Biochemist: The starting design is a 79-residue minibinder against a polymorphic toxin type 15 domain-containing protein from Enterobacterales.

The target is: MDPLGLAGCSTLTVNKPKILSNPNLSDAERKFLEREFRIKQNALSRAAKRGELVWSPSTHDVRISSLQNPYRKAVAERYERMFDKAPDLSKLNADHPVDLIVGGSAAQRLKMLNESINKSVGSSLKNAGRKAGLKAGDKISEIIFI

The binder is: SKKKKAKKAEKVAMMKEFMAEEYQDMLDDGEIEEDDDLEDSVELVVGVFRSYAGDSPEPKEVLELAKEALLAEMEEAAQ

In silico complex, binder last:
């Protein structure tokens, strides 16, 4: 219940992907992974500001692959048309920019995102929500990555 | 070569159009807003396509040229 009509005061503190702290990354690898992380951070932060984030722990198990595989194929086809060769998508996932576990739509537009970043953020969101004791339907007004 | 330059220019133009579509999609999704810094917003858009390019030199060059073309077009439209 939100008597003021504002997103609740719930701030979710979430661990950053550990790979971003790896001292063995080259400068180029670090810059790439940091940009990939910022894409997720922006999507989640802006959705929180719009009042759209809702703890939804059971929904991430639903039929999401039916859109992800066609999207991945479309990305590969576009790349091949432009550059006359197959892209290497082996380290990328077709990602829901706002994760389903925090209320993102299964039908939202997808993006290819680095697999390590995507999986780490998803896992960290799940862990943070559980540690915070969130119940399904609880609103999240802010996500802070540490 | 003259043929390679024409083919590259076509790839750059096509990539710029894909970036413009992505920019609009990001506005519609709320990932960026019209009042955001334009260069920052375009860097996010370009980032989507950089994930596809990996380390390949030609895709990287096409992306950078397309970014520059998109920025120039958008700055002109803002005047």
């Amino acid at each position: 219940m939100d008597p003021l009509g504002l997103a609740g005061c719930s701030t979710l503190t979430v661990n950053k992907p550990k790979i971003l702290s790896n001292p063995n990354l080259s400068d180029a690898e670090r810059k790439f992974l940091e940009r990939e992380f910022r894409i997720k951070q922006n999507a989640l932060s802006r959705a929180a500001k719009r009042g759209e984030l809702v703890w939804s722990p059971s929904t991430h198990d639903v039929r999401i692959s039916s859109l992800q595989n066609p999207y991945r194929k479309a990305v590969a086809e576009r790349y091949e048309r432009m550059f006359d060769k197959a892209p290497d998508l082996s380290k990328l996932n077709a990602d829901h920019p706002v994760d389903l576990i925090v209320g993102g739509s299964a039908a939202q537009r997808l993006k290819m995102l680095n697999e390590s970043i995507n999986k780490s953020v998803g896992s960290s969101l799940k862990n943070a929500g559980r540690k915070a004791g969130l119940k399904a339907g609880d609103k999240i007004s802010e996500i802070i990555f540490i | 070569s003259k043929k390679k330059k024409a083919k590259k220019a076509e790839k750059v133009a096509m990539m710029k159009e894909f970036m413009a579509e992505e920019y609009q999609d990001m506005l519609d999704d709320g990932e960026i807003e019209e009042d955001d810094d334009l260069e920052d917003s375009v860097e996010l858009v370009v980032g989507v396509f950089r994930s596809y390019a990996g380390d390949s030199p030609e895709p990287k060059e096409v992306l950078e040229l397309a970014k520059e073309a998109l920025l120039a077009e958008m700055e002109e439209a803002a005047q």

How does it sit?

Structural biologist: Nothing here is measured in a lab; structures and outcomes alike are computed. The binder has three helices. Its Met14, Met15 and Phe18 gather around target Met82, while its Tyr52, Pro59 and Val62 cover a patch including target Tyr79 and Phe83. Acidic residues on its first helix and the following loop face target Arg46, Arg109 and Lys111.

Biochemist: The binder's loop residue Glu31 forms salt bridges with target Arg109 and Lys111, and its Ser51, in helix 2, hydrogen-bonds to target Glu36. How does E31D with S51D change binding?

Structural biologist: It erodes predicted binding, and no reliable pose emerges. The shorter Asp31 may not reach its partners, and Asp51 may repel target Glu36.

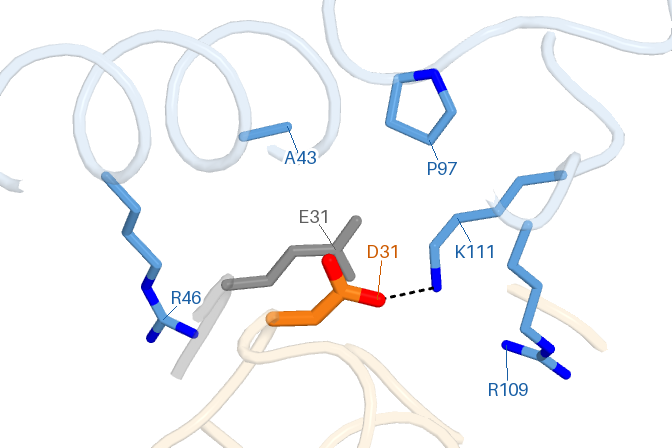
E31D near target Arg46, Arg109 and Lys111, with the old side chain gray, the new one orange and target residues blue. These views use one predicted model apiece and draw its polar contacts as dashes; the description keeps to bonds found in a majority of the models.

Biochemist: In the loop, binder Gly30 hydrogen-bonds through its backbone to target Arg50; in helix 3, Pro59 rests on target Tyr79 and Phe83. Does the G30D, P59W mutant retain, exceed or fall short of baseline binding?

Structural biologist: It is predicted to retain it, and the baseline stays. Asp30 pairs with target Arg50 and Trp59 lies against target Phe83, but the binder shifts and its Glu22 loses target Arg109. Gains and losses may cancel.

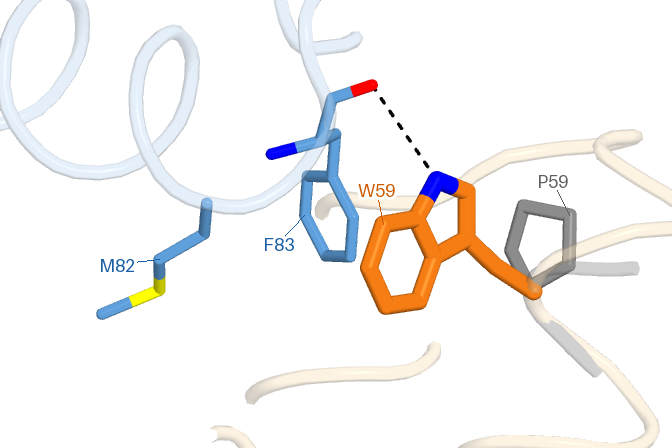
P59W beside target Met82 and Phe83, with the old binder laid onto the new pose.

Biochemist: E31W replaces that salt-bridging glutamate, and S56R a loop serine hydrogen-bonded to target Lys85. Does this mutant lose or gain affinity?

Structural biologist: It loses predicted affinity. Its placement is uncertain, but tryptophan cannot form salt bridges, and arginine could repel target Lys85.

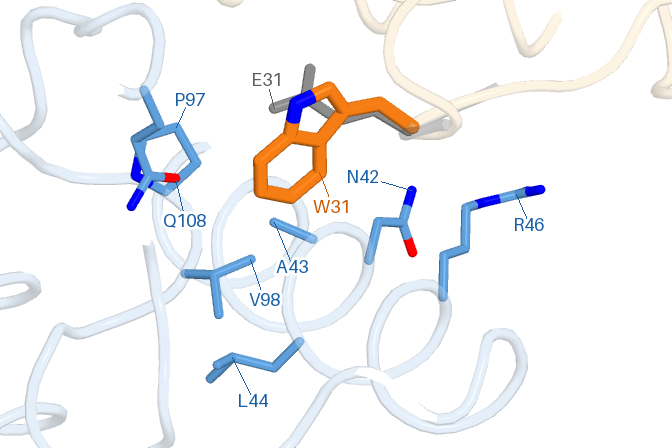
E31W near target Asn42, Arg46 and Pro97, with the mutant laid onto the earlier design's pose.

Biochemist: Binder Lys11, in helix 1, touches target Met82 and hydrogen-bonds to its backbone, while loop residue Glu33 grazes target Arg46. How does K11D with E33R look?

Structural biologist: Very poor; modelled binding deteriorates sharply, with no dependable pose. Aspartate probably lacks lysine's reach, and Arg33 may be repelled by target Arg46.

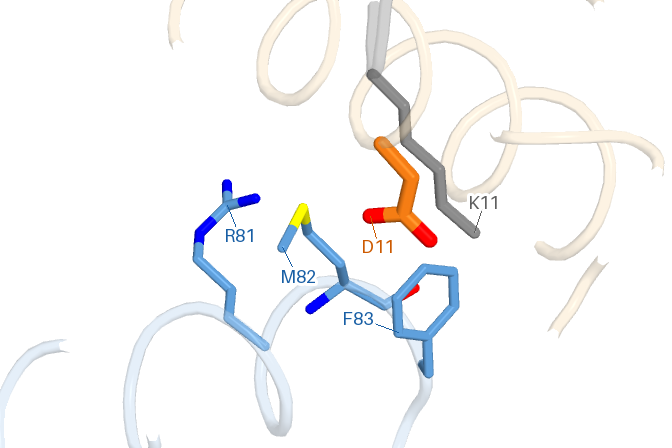
K11D beside target Arg81, Met82 and Phe83.

Biochemist: What is E33M likely to do together with F49A, which trims a helix 2 ring that only brushes target Arg78?

Structural biologist: Likely diminish binding greatly. No trustworthy pose is predicted, and such faint original contacts don't explain the drop. Phe49 might support the binder's own fold.

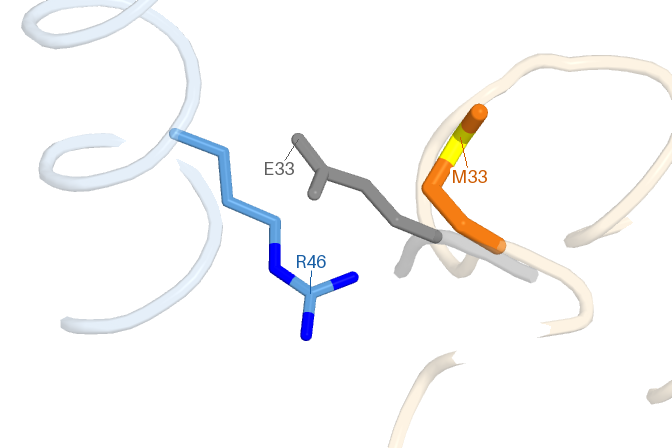
E33M beside target Arg46.

Biochemist: Would E33R, near target Arg46, with S51A, at the serine bonded to target Glu36, improve on the baseline?

Structural biologist: No, a predicted setback, again without a settled pose. The lost hydroxyl and the reversed charge could both contribute.

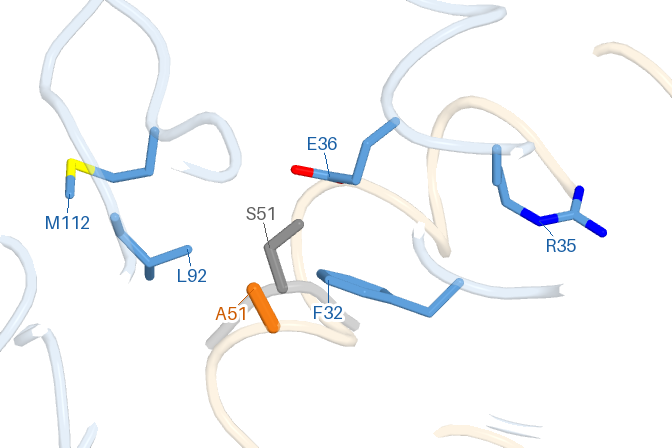
S51A among target Phe32, Glu36 and Leu92.

Biochemist: Binder Asp25, in helix 1, forms a salt bridge with target Arg109; Glu43, in helix 2, has no steady partner. How does D25N with E43D change binding?

Structural biologist: It boosts predicted binding greatly, and this mutant becomes the baseline. Asn25 still lies against target Arg109, while Asp43 gains a salt bridge to target Arg35. Binder Glu31, Glu33 and Leu44 add contacts with target Asn42, Arg46 and Arg38, respectively. The shorter acid may seat helix 2 better, though either substitution could be responsible.

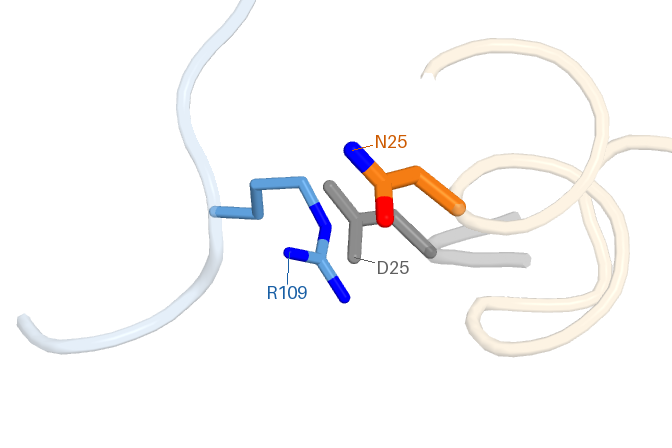
D25N beside target Arg109.

Biochemist: D43K changes that partner of target Arg35, and P59S the proline on target Phe83. Does the mutant match, exceed or fall short of the new baseline?

Structural biologist: It falls short in the prediction. Both new residues merely skim the target. Lysine presumably repels target Arg35, and serine offers the aromatic patch little nonpolar surface.

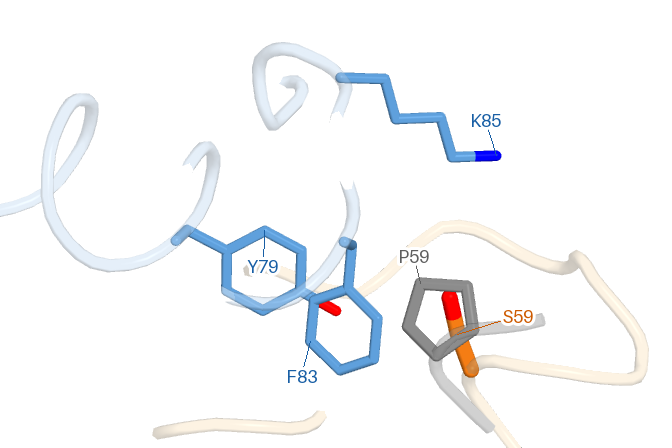
P59S near target Tyr79, Phe83 and Lys85.

Biochemist: N25F and D43I put hydrophobic groups at the positions touching target Arg109 and Arg35. Is affinity lost or gained?

Structural biologist: Much predicted affinity is lost. Both still touch their arginines, but Ile43 cannot form a salt bridge, the pose moves, and binder Glu22 and Asp29 lose their bridges too. Nonpolar contact seems a poor replacement for charge pairing here.

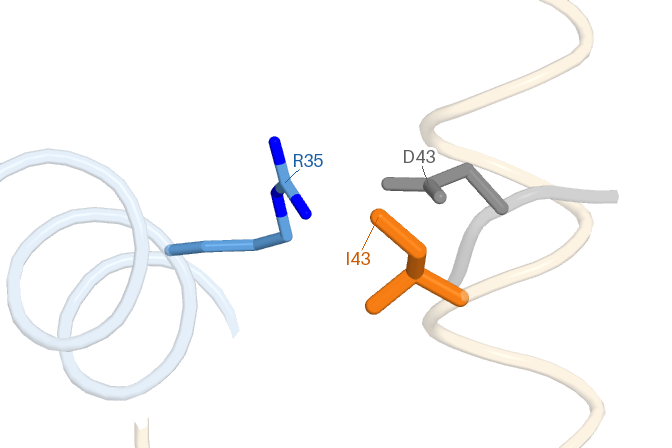
D43I beside target Arg35, with the old binder laid onto the new pose.

Biochemist: Binder Glu31 now touches target Asn42, Ala43, Arg46 and Pro97 and pairs with target Lys111. Asp36, in the same loop, pairs with target Arg46. How does E31R with D36T look?

Structural biologist: Very poor; computed binding drops steeply, leaving no credible pose. Removing two acids and adding a positive charge probably mismatches this basic surface.

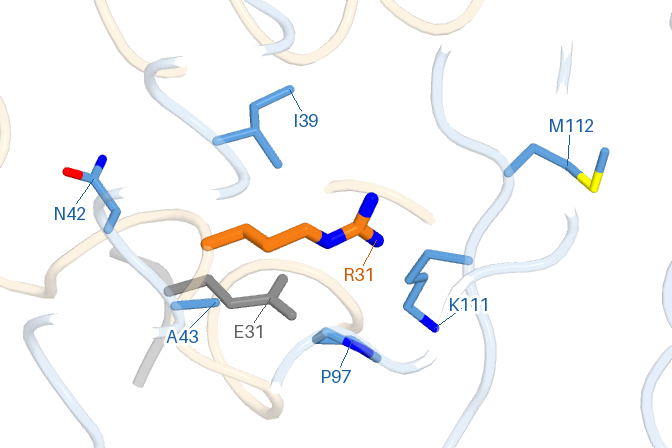
E31R near target Asn42, Ala43, Pro97 and Lys111.

Biochemist: What is E31Q, at that same site, likely to do with L44I, where a helix 2 leucine lies against target Arg35 and Arg38?

Structural biologist: Likely diminish binding. In the model, Gln31 still touches target Pro97 and Lys111 but has no salt bridge, and Ile44 moves to target Ile39. Binder Pro59 and Val62 also leave target Phe83. Since glutamine is about glutamate's size, charge may be what matters, although L44I clouds the comparison.

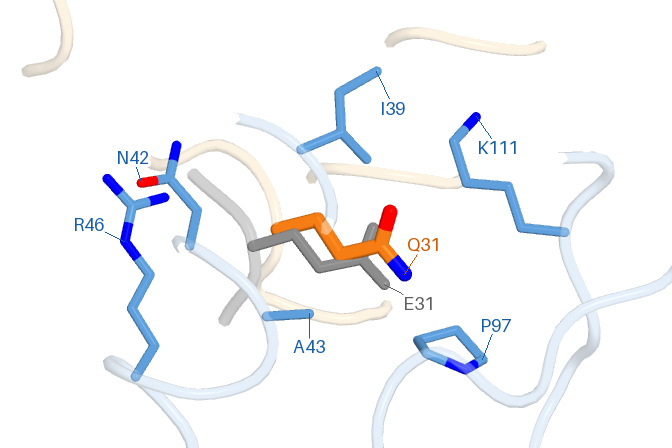
E31Q near target Arg46, Pro97 and Lys111.

Biochemist: In helix 1, binder Glu22 and Asp29 pair with target Lys111 and Arg109. Would E22W with D29W be an improvement?

Structural biologist: No, a large predicted setback. Trp22 meets target Tyr71 and Lys111, and Trp29 spreads over target Pro97 and Arg109 through Lys111. The added contact apparently cannot repay the lost salt bridges.

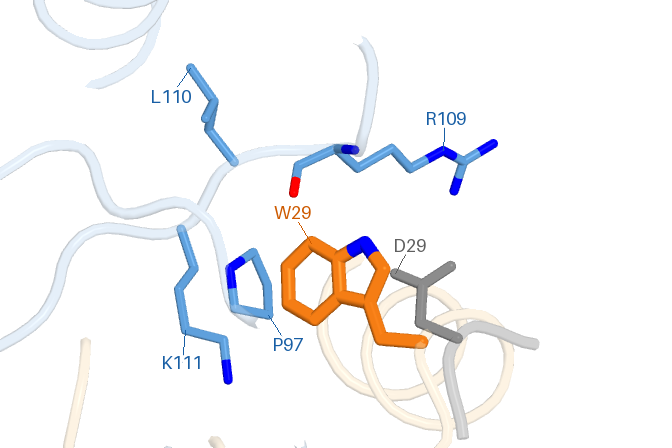
D29W beside target Pro97, Arg109, Leu110 and Lys111.

Biochemist: D36R and D43Y replace the acids paired with target Arg46 and Arg35. How does that change binding?

Structural biologist: It erodes modelled binding. Neither new residue finds a lasting partner, the binder shifts, and its Glu22 loses target Lys111. The acids may help hold it in register.

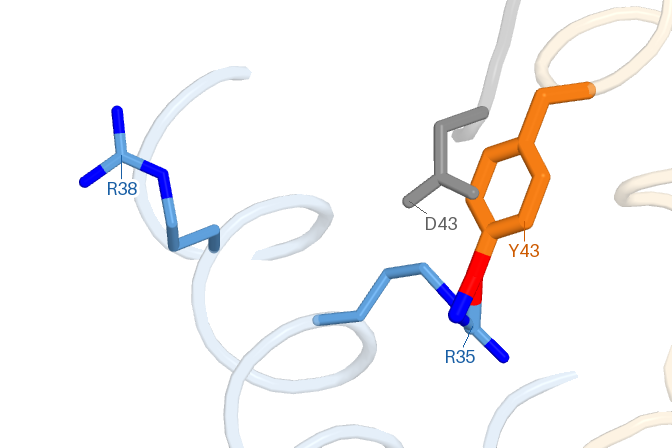
D43Y near target Arg35 and Arg38.

Biochemist: Binder Val48, in helix 2, touches target Lys111, and Pro59 touches target Phe83. Does V48I with P59V retain, exceed or fall short of baseline binding?

Structural biologist: It is predicted to exceed it, and both substitutions carry forward. Ile48 additionally reaches target Ile39, Val59 covers target Tyr79 and Phe83, and binder Glu58 pairs with target Lys85. These branched side chains plausibly fit the nonpolar patches more closely.

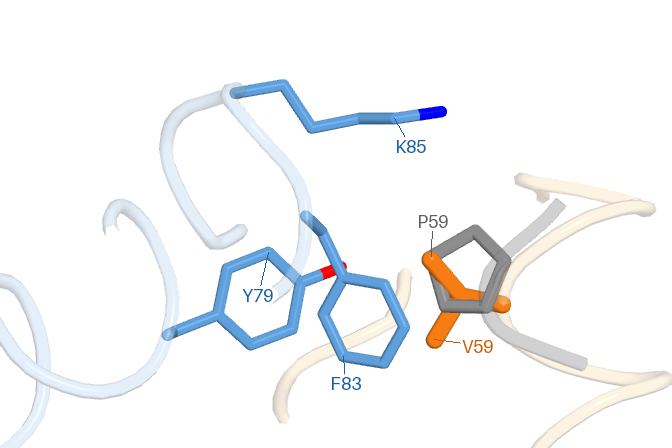
P59V near target Tyr79, Phe83 and Lys85.

Biochemist: Binder Phe49 brushes target Arg78, and Ser51 now sits against target Phe32 and Leu92. Does F49W with S51F lose or gain affinity?

Structural biologist: It loses a great deal, by prediction. Trp49 leans on target Arg78, and Phe51 on target Leu89, Leu92 and Met112. But binder Glu21 and Asp43 lose salt bridges, and Ile48 leaves target Ile39. The bulk may unseat helix 2.

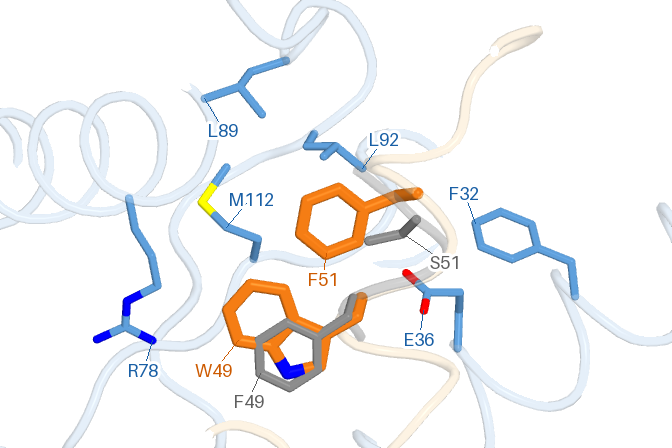
S51F and F49W among target Phe32, Arg78, Leu89, Leu92 and Met112.

Biochemist: Binder Phe18, in helix 1, lies on target Arg78 and Met82, and Ser56 hydrogen-bonds to target Lys85. How does F18L with S56D look?

Structural biologist: Promising: predicted binding improves, making this the baseline. Leu18 keeps both contacts, and Asp56 forms a salt bridge with target Lys85. That pairing may explain the gain, which comes even though binder Asp43 loses its bridge to target Arg35.

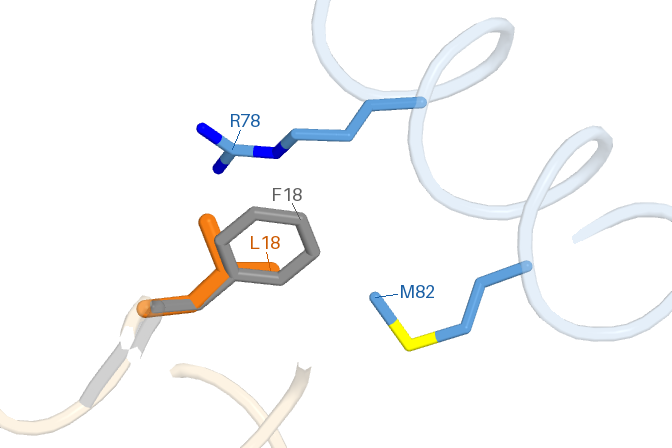
F18L beside target Arg78 and Met82.

Biochemist: Binder Glu33 rests on target Arg46, and Val59 on target Tyr79 and Phe83. What is E33D with V59E likely to do?

Structural biologist: Likely diminish binding. In the model, Asp33 hardly reaches target Arg46. Glu59 keeps the aromatic contacts, hydrogen-bonds to target Tyr79 and pairs with target Lys85, but binder Glu58 loses that lysine. One bridge thus replaces another, perhaps at the cost of partly burying a charge.

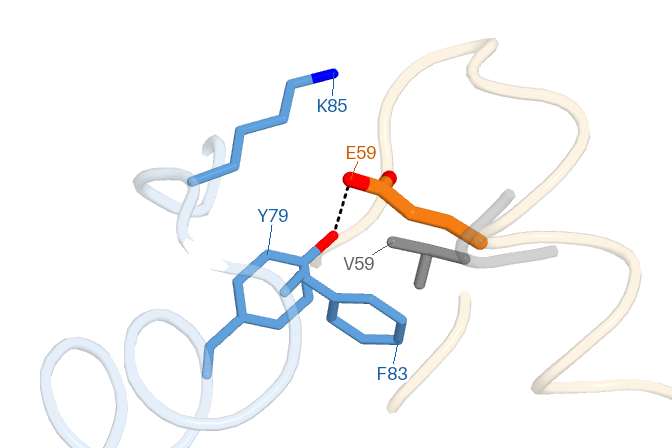
V59E near target Tyr79, Phe83 and Lys85.

Biochemist: Binder Met14, in helix 1, contacts target Met82, while Gly47, in helix 2, grazes target Arg35 and Glu36. Would M14Q with G47A improve on the baseline?

Structural biologist: Yes, a predicted improvement, and both are kept. Gln14 has little contact with target Met82, but Ala47 settles against target Arg35, and binder Asp43 regains its bridge there. Binder Arg50 no longer crowds that like charge, and binder Met26 reaches target Ile39. Alanine may fill a small gap and steady the helix, though its effect isn't isolated.

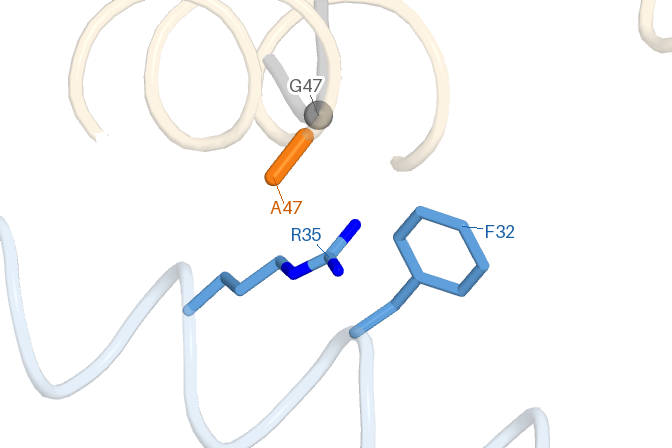
G47A beside target Phe32 and Arg35.

Biochemist: Which design comes out best overall?

Structural biologist: That last mutant, which carries M14Q, F18L, D25N, E43D, G47A, V48I, S56D and P59V. It is predicted to bind far better than the start, with a confidently modelled interface.

Its sequence is: SKKKKAKKAEKVAQMKELMAEEYQNMLDDGEIEEDDDLEDSVDLVVAIFRSYAGDDPEVKEVLELAKEALLAEMEEAAQ

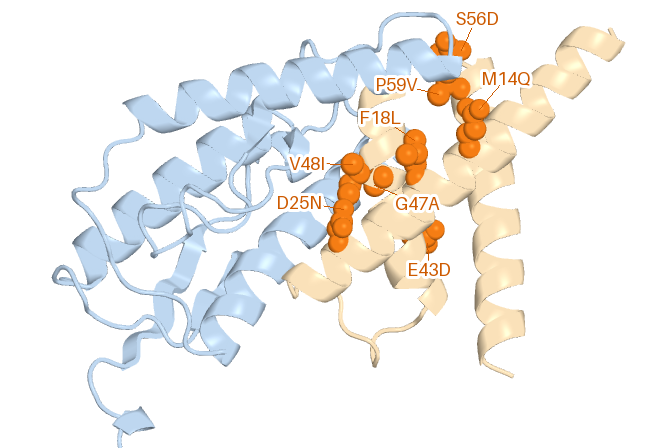
The final complex, with the target pale blue, the binder pale orange and side chains that differ from the start as orange spheres.

Biochemist: So what does this target want from a binder?

Structural biologist: The predictions favor acids facing its basic residues: binder Glu22 and Glu31 at target Lys111, Asp29 at target Arg109, Asp36 at target Arg46, Asp43 at target Arg35, and Asp56 and Glu58 at target Lys85. Neutral asparagine serves at binder position 25.

They also favor modest nonpolar side chains: binder Met15 and Leu18 on target Met82, Val59 and Val62 on target Phe83, Leu44 and Ile48 on target Ile39, and Ala47 on target Arg35. Binder Tyr52, never varied, fills the patch around target Val75, Tyr79 and Met112, and its neighbor Ser51 seems best left alone.

Because the substitutions come in pairs, each single-position preference is an inference. Still, the predictions argue against replacing binder Glu31, putting positive charges opposite the target's arginines, making binder position 59 polar, or trading salt bridges for bulky aromatic rings.